Engineer: The target is PhnG, a protein of the bacterial phosphonate C-P lyase system: MNGSSNLPADLCSIIMRMDKGSGESLLGLIGGEELAMVKEPETGLLMMTARDSFDTDFYLGEVLVSTAEVQYRGKSGYAMLMGDEPERALMAASVEAILQTDNDDLKEQLRRFMAEEGEKIKAAQEKEDALVAKTIVSFESMDRK

The starting design is a 63-residue minibinder: SEILREILEALREQLDNGDPTDFMEATFERARELFEQGGDPDDVMELVVMTLSMIEGQKRRNQ

Predicted structure:
Amino acid sequence: MNGSSNLPADLCSIIMRMDKGSGESLLGLIGGEELAMVKEPETGLLMMTARDSFDTDFYLGEVLVSTAEVQYRGKSGYAMLMGDEPERALMAASVEAILQTDNDDLKEQLRRFMAEEGEKIKAAQEKEDALVAKTIVSFESMDRK
Amino acid sequence: SEILREILEALREQLDNGDPTDFMEATFERARELFEQGGDPDDVMELVVMTLSMIEGQKRRNQ
């Protein structure tokens, strides 16, 4: 795992898809750290429009999102996740904050934890992807005019 | 899905080294392409939400 300035999308996806027991394990792994909530994690509706930056018909409407923001050793972590998942948003924000620090031991433990969870999710996804293989073969329709 | 992850990681460097608006536009273009390919609408929405999460996170780090 590199030391990028944002939570890698892979880790965010893993946190969204891991089972509840894995979430409890993640919380146990970081539970000894002085993580401080900036505010209570919350769930709300986000209006999504593409009218400002794009001349397209792409419209998503309203989507339910959960958000969290934490402080850890002077670093701010933030996450916005789809769905009513405030606890997972808190986990993601916490991981993002930790990854910005020089706590190399904890960062390595998190990296190993996420790699193991990612492999479990990947195996489950491979079975599901057999059902959606046709989506990939329609790539030529992506050209716009 | 793994496709979503790959898209976001490929575009993440644009956010780290560039204008958040350019990153957002590139990501939304990929979301539109996935939707037109018959992609799962929930995956497309998730890509957009993750994009916004990364932009909001960067704003907070820059404060």
């Amino acid at each position: 795992m590199n030391g990028s300035s944002n939570l890698p999308a892979d880790l965010c996806s893993i946190i969204m898809r891991m089972d509840k027991g894995s979430g409890e394990s993640l919380l146990g792994l970081i539970g000894g750290e002085e993580l401080a909530m900036v505010k209570e994690p919350e769930t709300g509706l986000l209006m999504m429009t593409a009218r400002d930056s794009f001349d397209t018909d792409f419209y998503l409407g309203e989507v339910l999102v959960s958000t969290a923001e934490v402080q850890y050793r002077g670093k701010s972590g933030y996450a916005m996740l789809m769905g009513d998942e405030p606890e997972r948003a808190l986990m993601a924000a916490s991981v993002e904050a930790i990854l910005q620090t020089d706590n190399d031991d904890l960062k390595e433990q998190l990296r190993r934890f996420m790699a193991e969870e990612g492999e479990k999710i990947k195996a489950a996804q491979e079975k599901e992807d057999a059902l959606v293989a046709k989506t990939i073969v329609s790539f030529e329709s992506m050209d716009r005019k | 899905s793994e496709i979503l992850r790959e898209i976001l990681e490929a575009l993440r460097e644009q956010l780290d080294n560039g204008d958040p608006t350019d990153f957002m536009e590139a990501t939304f273009e990929r979301a539109r392409e996935l939707f037109e390919q018959g992609g799962d609408p929930d995956d497309v929405m998730e890509l957009v939400v993750m994009t916004l999460s990364m932009i909001e996170g960067q704003k907070r780090r820059n404060q």

Where does it sit?

Analyst: All structures and outcomes here are computed, not measured. The binder's third helix lies across target strands bearing Leu60, Val63, Val65, Tyr78, Met80 and Met82. Charged target residues, including Arg17, Glu69 and Glu96, border this hydrophobic patch.

Engineer: What happens with F28T, E29D, S53K and Q58E?

Analyst: Predicted affinity is far lower, with no reliable pose. Binder Phe28 originally touches target Phe54, and binder Ser53 hydrogen-bonds to the target's Met80 backbone. Lysine may be too long there, but the mutations cannot be separated.

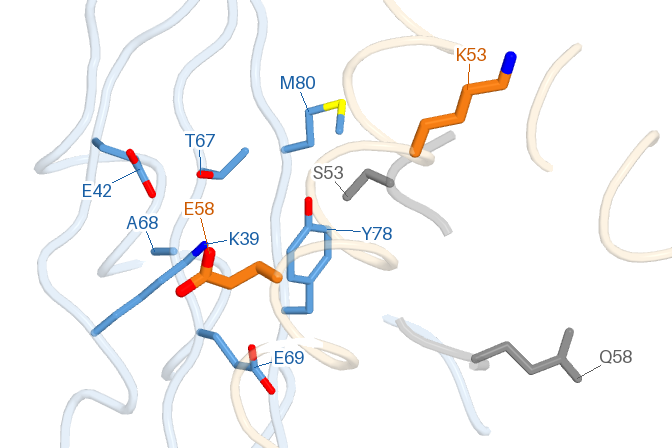
S53K and Q58E overlaid on the earlier pose near target Tyr78 and Met80, with old side chains gray, new ones orange and target residues blue. Here and below, any dashes link polar atoms that lie close in one sampled model; the text follows the consensus of the predictions, so the two can differ.

Engineer: And R12T, E46Q, E56Y and R61T?

Analyst: These are predicted to be severely damaging, and placement becomes uncertain. Removing the salt bridges from binder Glu46 to target Arg17 and binder Arg61 to target Glu96 may contribute.

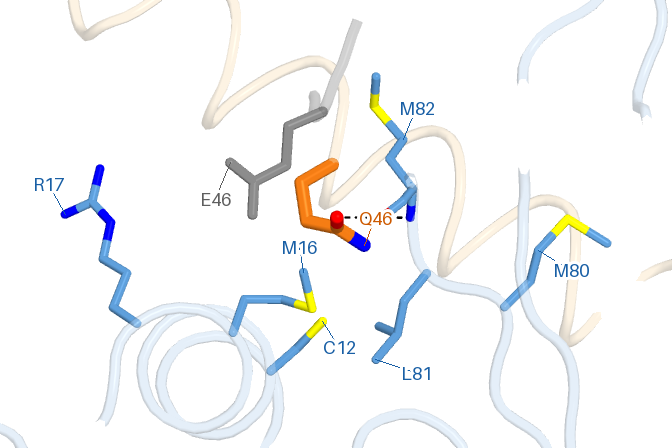
E46Q near target Arg17 and Met82.

Engineer: What about E9A, F28L, V49I and E56P?

Analyst: This variant badly underperforms in silico and finds no dependable pose. Isoleucine could crowd the binder Val49 site around target Val65 and Met82, while proline could disrupt the third helix.

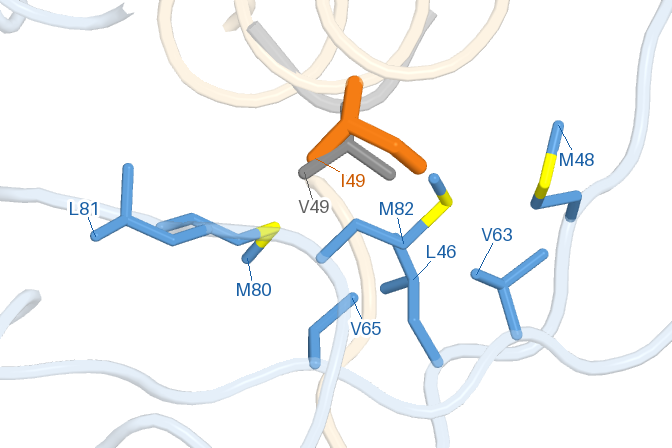
V49I among target Val63, Val65, Met80 and Met82.

Engineer: What does M54N do?

Analyst: Predicted affinity is much higher, making this the current lead. Neither side chain holds a steady target contact, so the cause is unclear. The pose shifts: binder Ile7 gains target Met48 and Leu60, binder Arg30 replaces Arg5 opposite target Asp10, and binder Ala31 and Phe35 leave target Phe58.

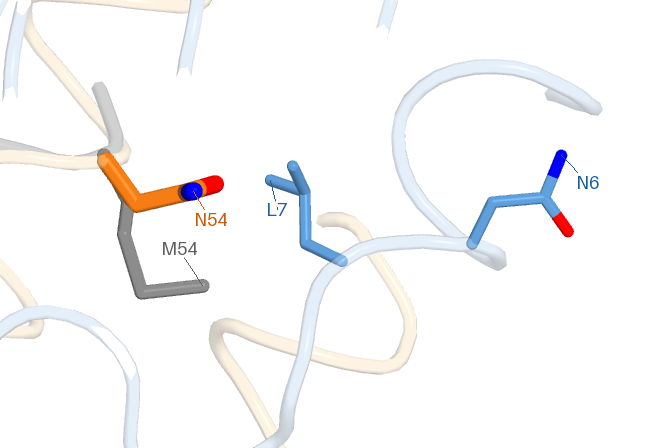
M54N beside target Asn6 and Leu7.

Engineer: On that lead, how do E6A, E46I, L52V and R60K fare?

Analyst: They are predicted to be damaging. Binder Lys60 preserves the salt bridge to target Glu69, but binder Ile46 trades the Arg17 bridge for contact with target Met16 and Met82, possibly a poor exchange.

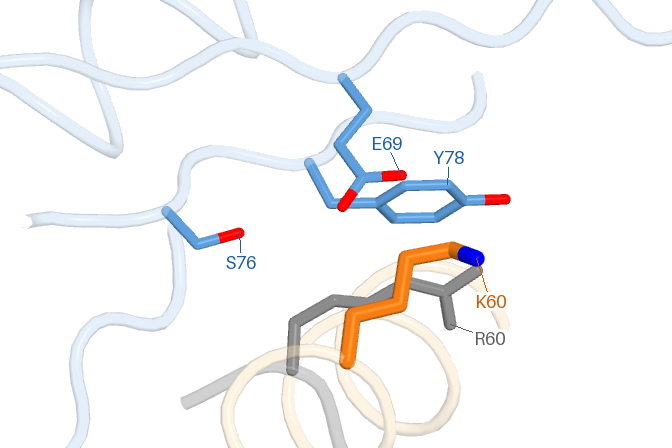
R60K near target Glu69 and Tyr78.

Engineer: And E46Q with R60Q?

Analyst: Predicted affinity is far lower. Glutamine is polar but uncharged, so the bridges to target Arg17 and Glu69 both disappear. That suggests charge matters, though each bridge's share is unknown.

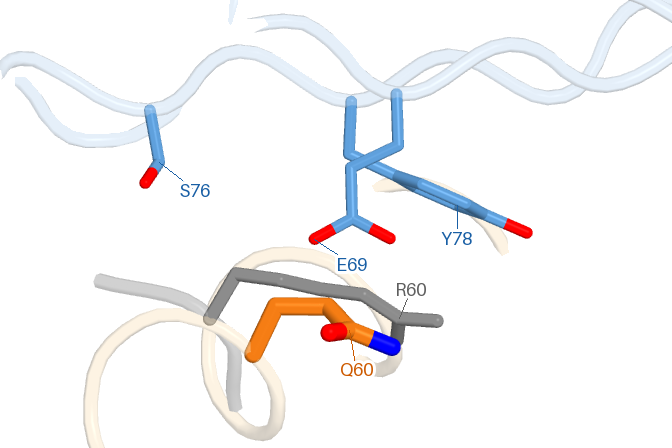
R60Q near target Glu69 and Tyr78.

Engineer: What about E56D?

Analyst: It underperforms in silico. Both acids rest against target Tyr78, so the contacts offer no clear explanation. Aspartate's shorter reach or weaker helix preference may be responsible.

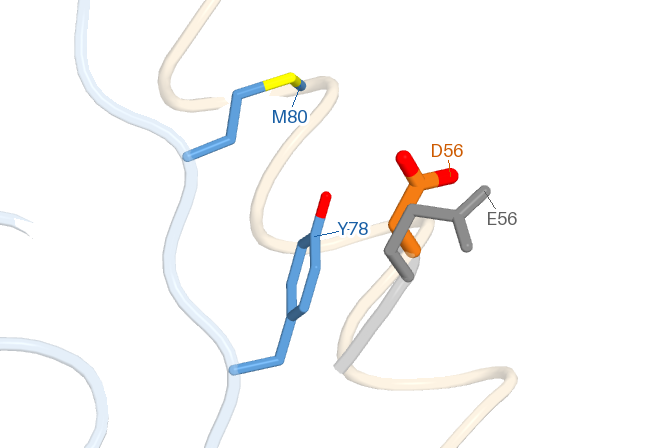
E56D beside target Tyr78 and Met80.

Engineer: How about I3N and F23D?

Analyst: The pair is predicted to be advantageous and becomes the current lead. Binder position 3 still only grazes target Leu60, while position 23 moves from target Ala9 to Asn6. Binder Thr21 gains a hydrogen bond to that asparagine, and binder Thr27 and Met50 reach Ala9. A small polar residue may suit this target loop better.

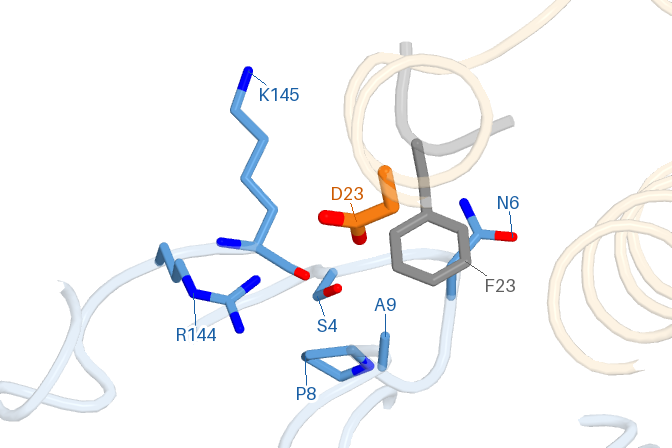
F23D near target Asn6, Pro8 and Ala9.

Engineer: What comes of I7L and S53E?

Analyst: Predicted affinity is much lower. Binder Leu7 keeps target Met48 and Leu60. Binder Glu53, however, loses serine's hydrogen bond to the target's Met80 backbone and approaches target Glu96, where like charges probably repel.

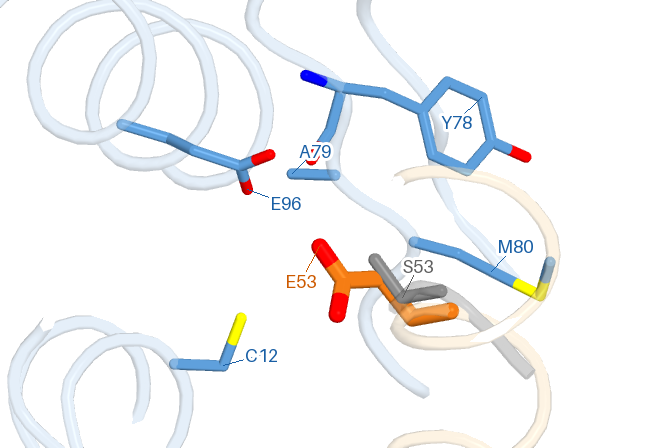
S53E near target Tyr78, Met80 and Glu96.

Engineer: And E2F with E6K?

Analyst: They are predicted to be tolerated, with essentially no change, so the current lead stays. Binder Lys6 settles against target Leu60, but binder Phe2 only brushes that region, and binder Asp23 loses its packing with target Asn6.

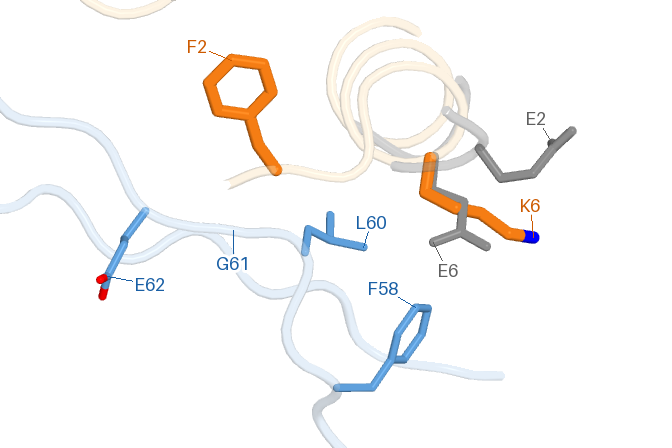
E2F and E6K near target Leu60, Gly61 and Glu62.

Engineer: What if E6K comes with F28H, Q37A and G57I?

Analyst: This combination outperforms the current lead in silico and replaces it. Binder Ile57 reaches target Tyr78 and Glu96, where glycine hardly makes contact, and Lys6 again meets target Leu60. Binder His28 and Ala37 have no stable partners. Binder Asp23 and Asn54 gain hydrogen bonds to the target backbone at Ala9 and Leu7, respectively. Added packing at 57 is a plausible contributor, though this round does not isolate it.

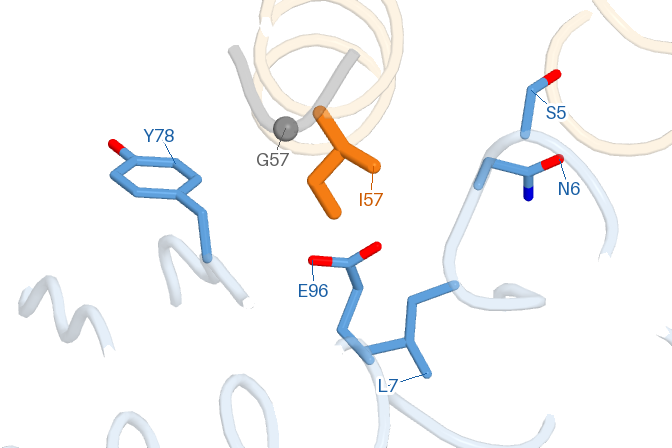
G57I near target Tyr78 and Glu96.

Engineer: How do D23K, M45F, I57Y and R60V compare?

Analyst: Predicted affinity is far lower, and no credible pose emerges. The set reverses the charge at binder position 23, removes the partner of target Glu69, and puts rings at two packed positions. Any of these could be responsible.

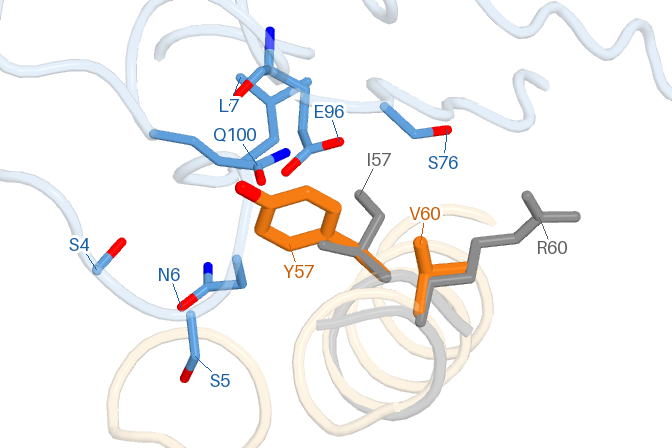
I57Y and R60V overlaid on the earlier pose near target Ser5, Glu96 and Gln100.

Engineer: What about N54L?

Analyst: Leucine is predicted to be damaging. It touches target Pro8, but its side chain cannot reproduce asparagine's hydrogen bond to the target's Leu7 backbone. Binder Asp23 also loses its backbone bond to target Ala9.

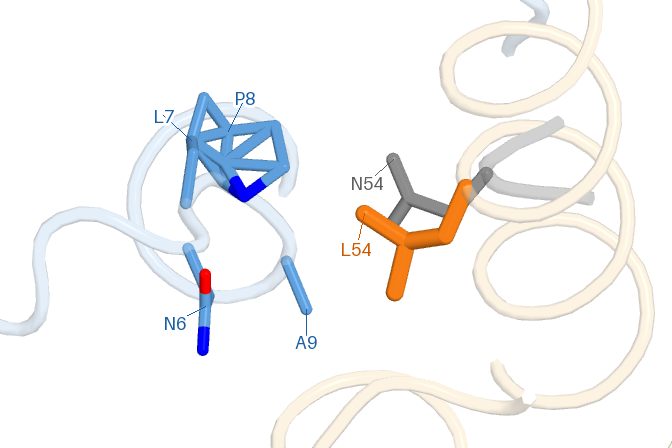
N54L beside target Leu7 and Pro8.

Engineer: And K6N with N54H?

Analyst: The pair underperforms in silico. Binder Asn6 only skims target Leu60, and binder His54 only skims target Pro8. The bonds to the target's Leu7 and Ala9 backbone vanish, so polarity alone seems insufficient at 54.

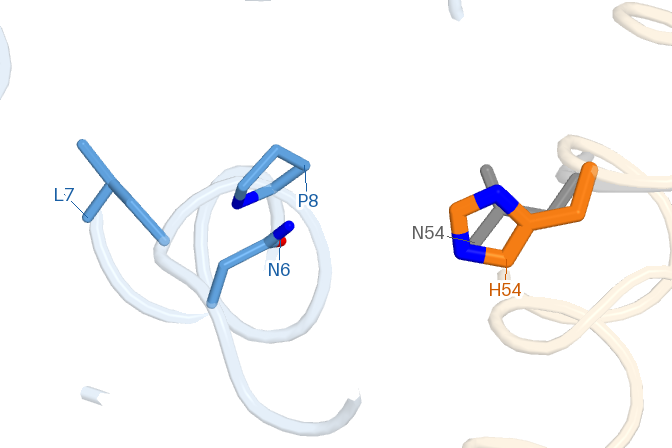
N54H near target Asn6, Leu7 and Pro8.

Engineer: What does E46F do?

Analyst: Predicted affinity is much lower. The ring contacts target Ser13, Met16 and Met82, but the Arg17 salt bridge goes, as do the backbone bonds to target Leu7 and Ala9. This single mutation suggests that hydrophobic contact cannot replace the acid.

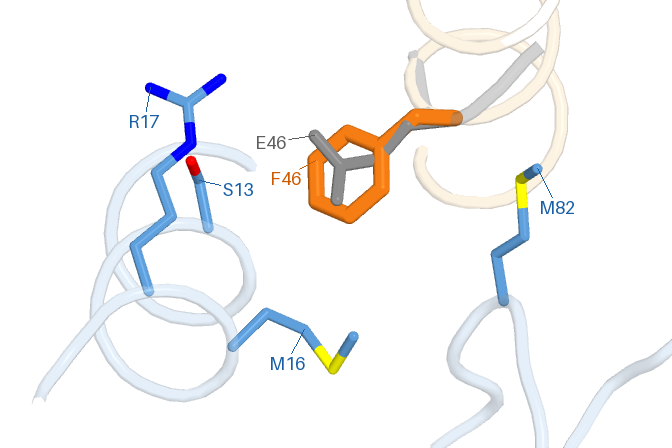
E46F among target Ser13, Met16, Arg17 and Met82.

Engineer: How does N54I fare?

Analyst: It underperforms in silico. Isoleucine touches target Ala9 instead of bonding to the Leu7 backbone, and binder Asp23 again loses its Ala9 bond. A compact amide appears to support this network.

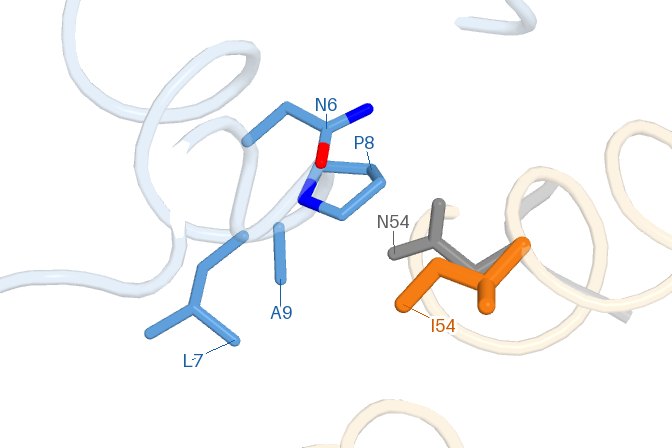
N54I near target Leu7 and Ala9.

Engineer: And V49Y?

Analyst: It is predicted to be severely damaging, leaving the pose unresolved. Binder Val49 nestles among target Val65, Met80, Leu81 and Met82, where tyrosine probably has no room.

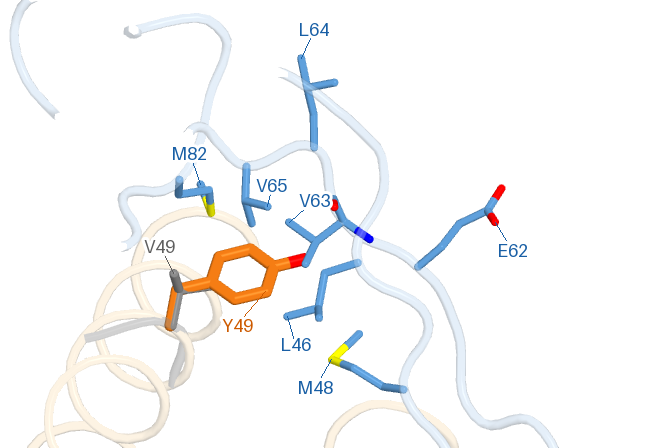
V49Y overlaid on the earlier pose near target Val63, Val65 and Met82.

Engineer: What about D23T and R30H?

Analyst: Predicted affinity is far lower. Binder Thr23 loses aspartate's hold on target Asn6, Pro8 and Ala9, while position 30 has no steady partner either way. The binder shifts, giving up first-helix contacts with target Met48 and Leu60, which suggests that Asp23 helps anchor the pose.

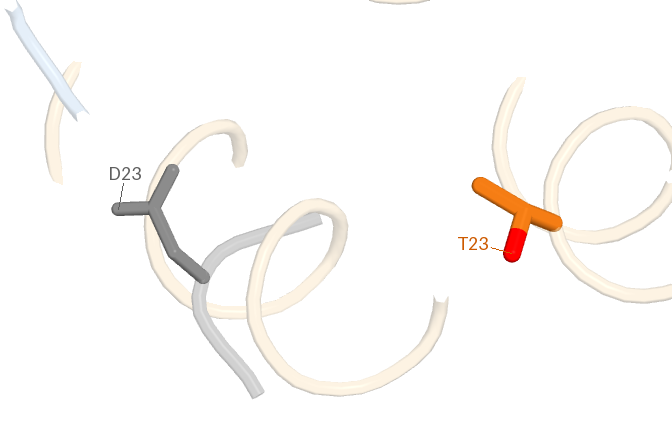
D23T with the old binder overlaid on the new pose and no target residue close enough to draw.

Engineer: And T21S, D23E, E46K and R61F?

Analyst: Together they underperform by a wide margin in silico. Binder Ser21 and Glu23 retain hydrogen bonds to target Asn6 and Ala9, respectively. Binder Lys46 and Phe61 forfeit the bridges to target Arg17 and Glu96, the likelier cause.

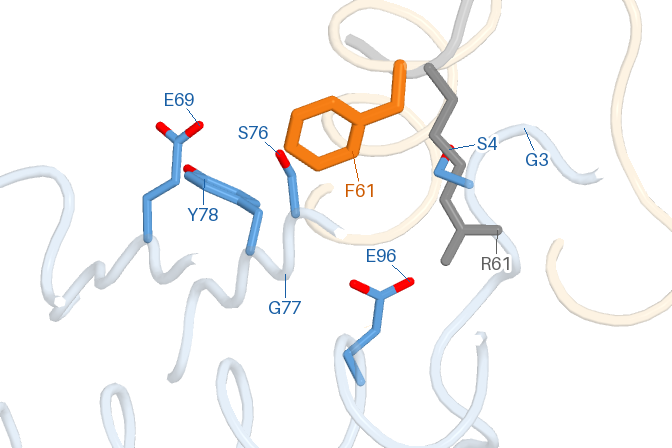
R61F near target Ser76, Tyr78 and Glu96.

Engineer: Which design is best overall?

Analyst: It carries I3N, E6K, F23D, F28H, Q37A, M54N and G57I, with a confidently modelled interface and much higher predicted affinity than the start.

Its sequence is: SENLRKILEALREQLDNGDPTDDMEATHERARELFEAGGDPDDVMELVVMTLSNIEIQKRRNQ

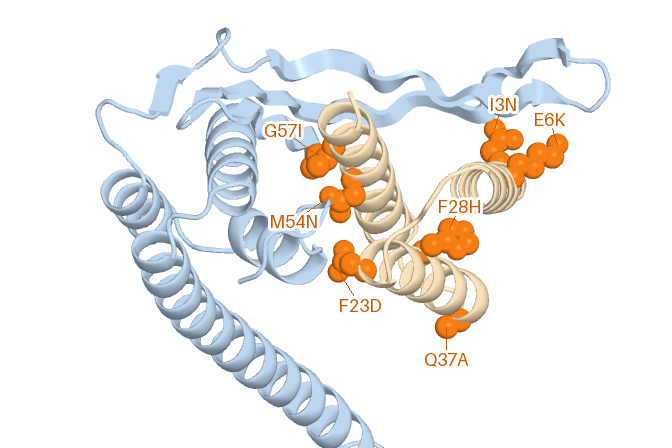
The final complex, with the target pale blue, the binder pale orange and side chains that differ from the start as orange spheres.

Engineer: So what does this target want from a binder?

Analyst: The predictions favor a snug hydrophobic center: binder Val49 and Met45 against the target strands around Met82, with binder Ile7 on target Met48 and Leu60. Binder Glu56 and Ile57 cover target Tyr78, and a small Ser53 bonds to the target's Met80 backbone. At the rim, they favor complementary charges, with binder Glu46 facing target Arg17, and binder Arg60 and Arg61 facing target Glu69 and Glu96. The target's Asn6 to Ala9 stretch suits compact hydrogen-bonding groups, namely binder Thr21, Asp23 and Asn54.

They disfavor a large ring at 49, losing the acid at 46, shortening the acid at 56, and hydrophobic residues at 54. On evidence from combined mutations only, long charged residues at 53 and neutral ones at 60 or 61 also look best avoided.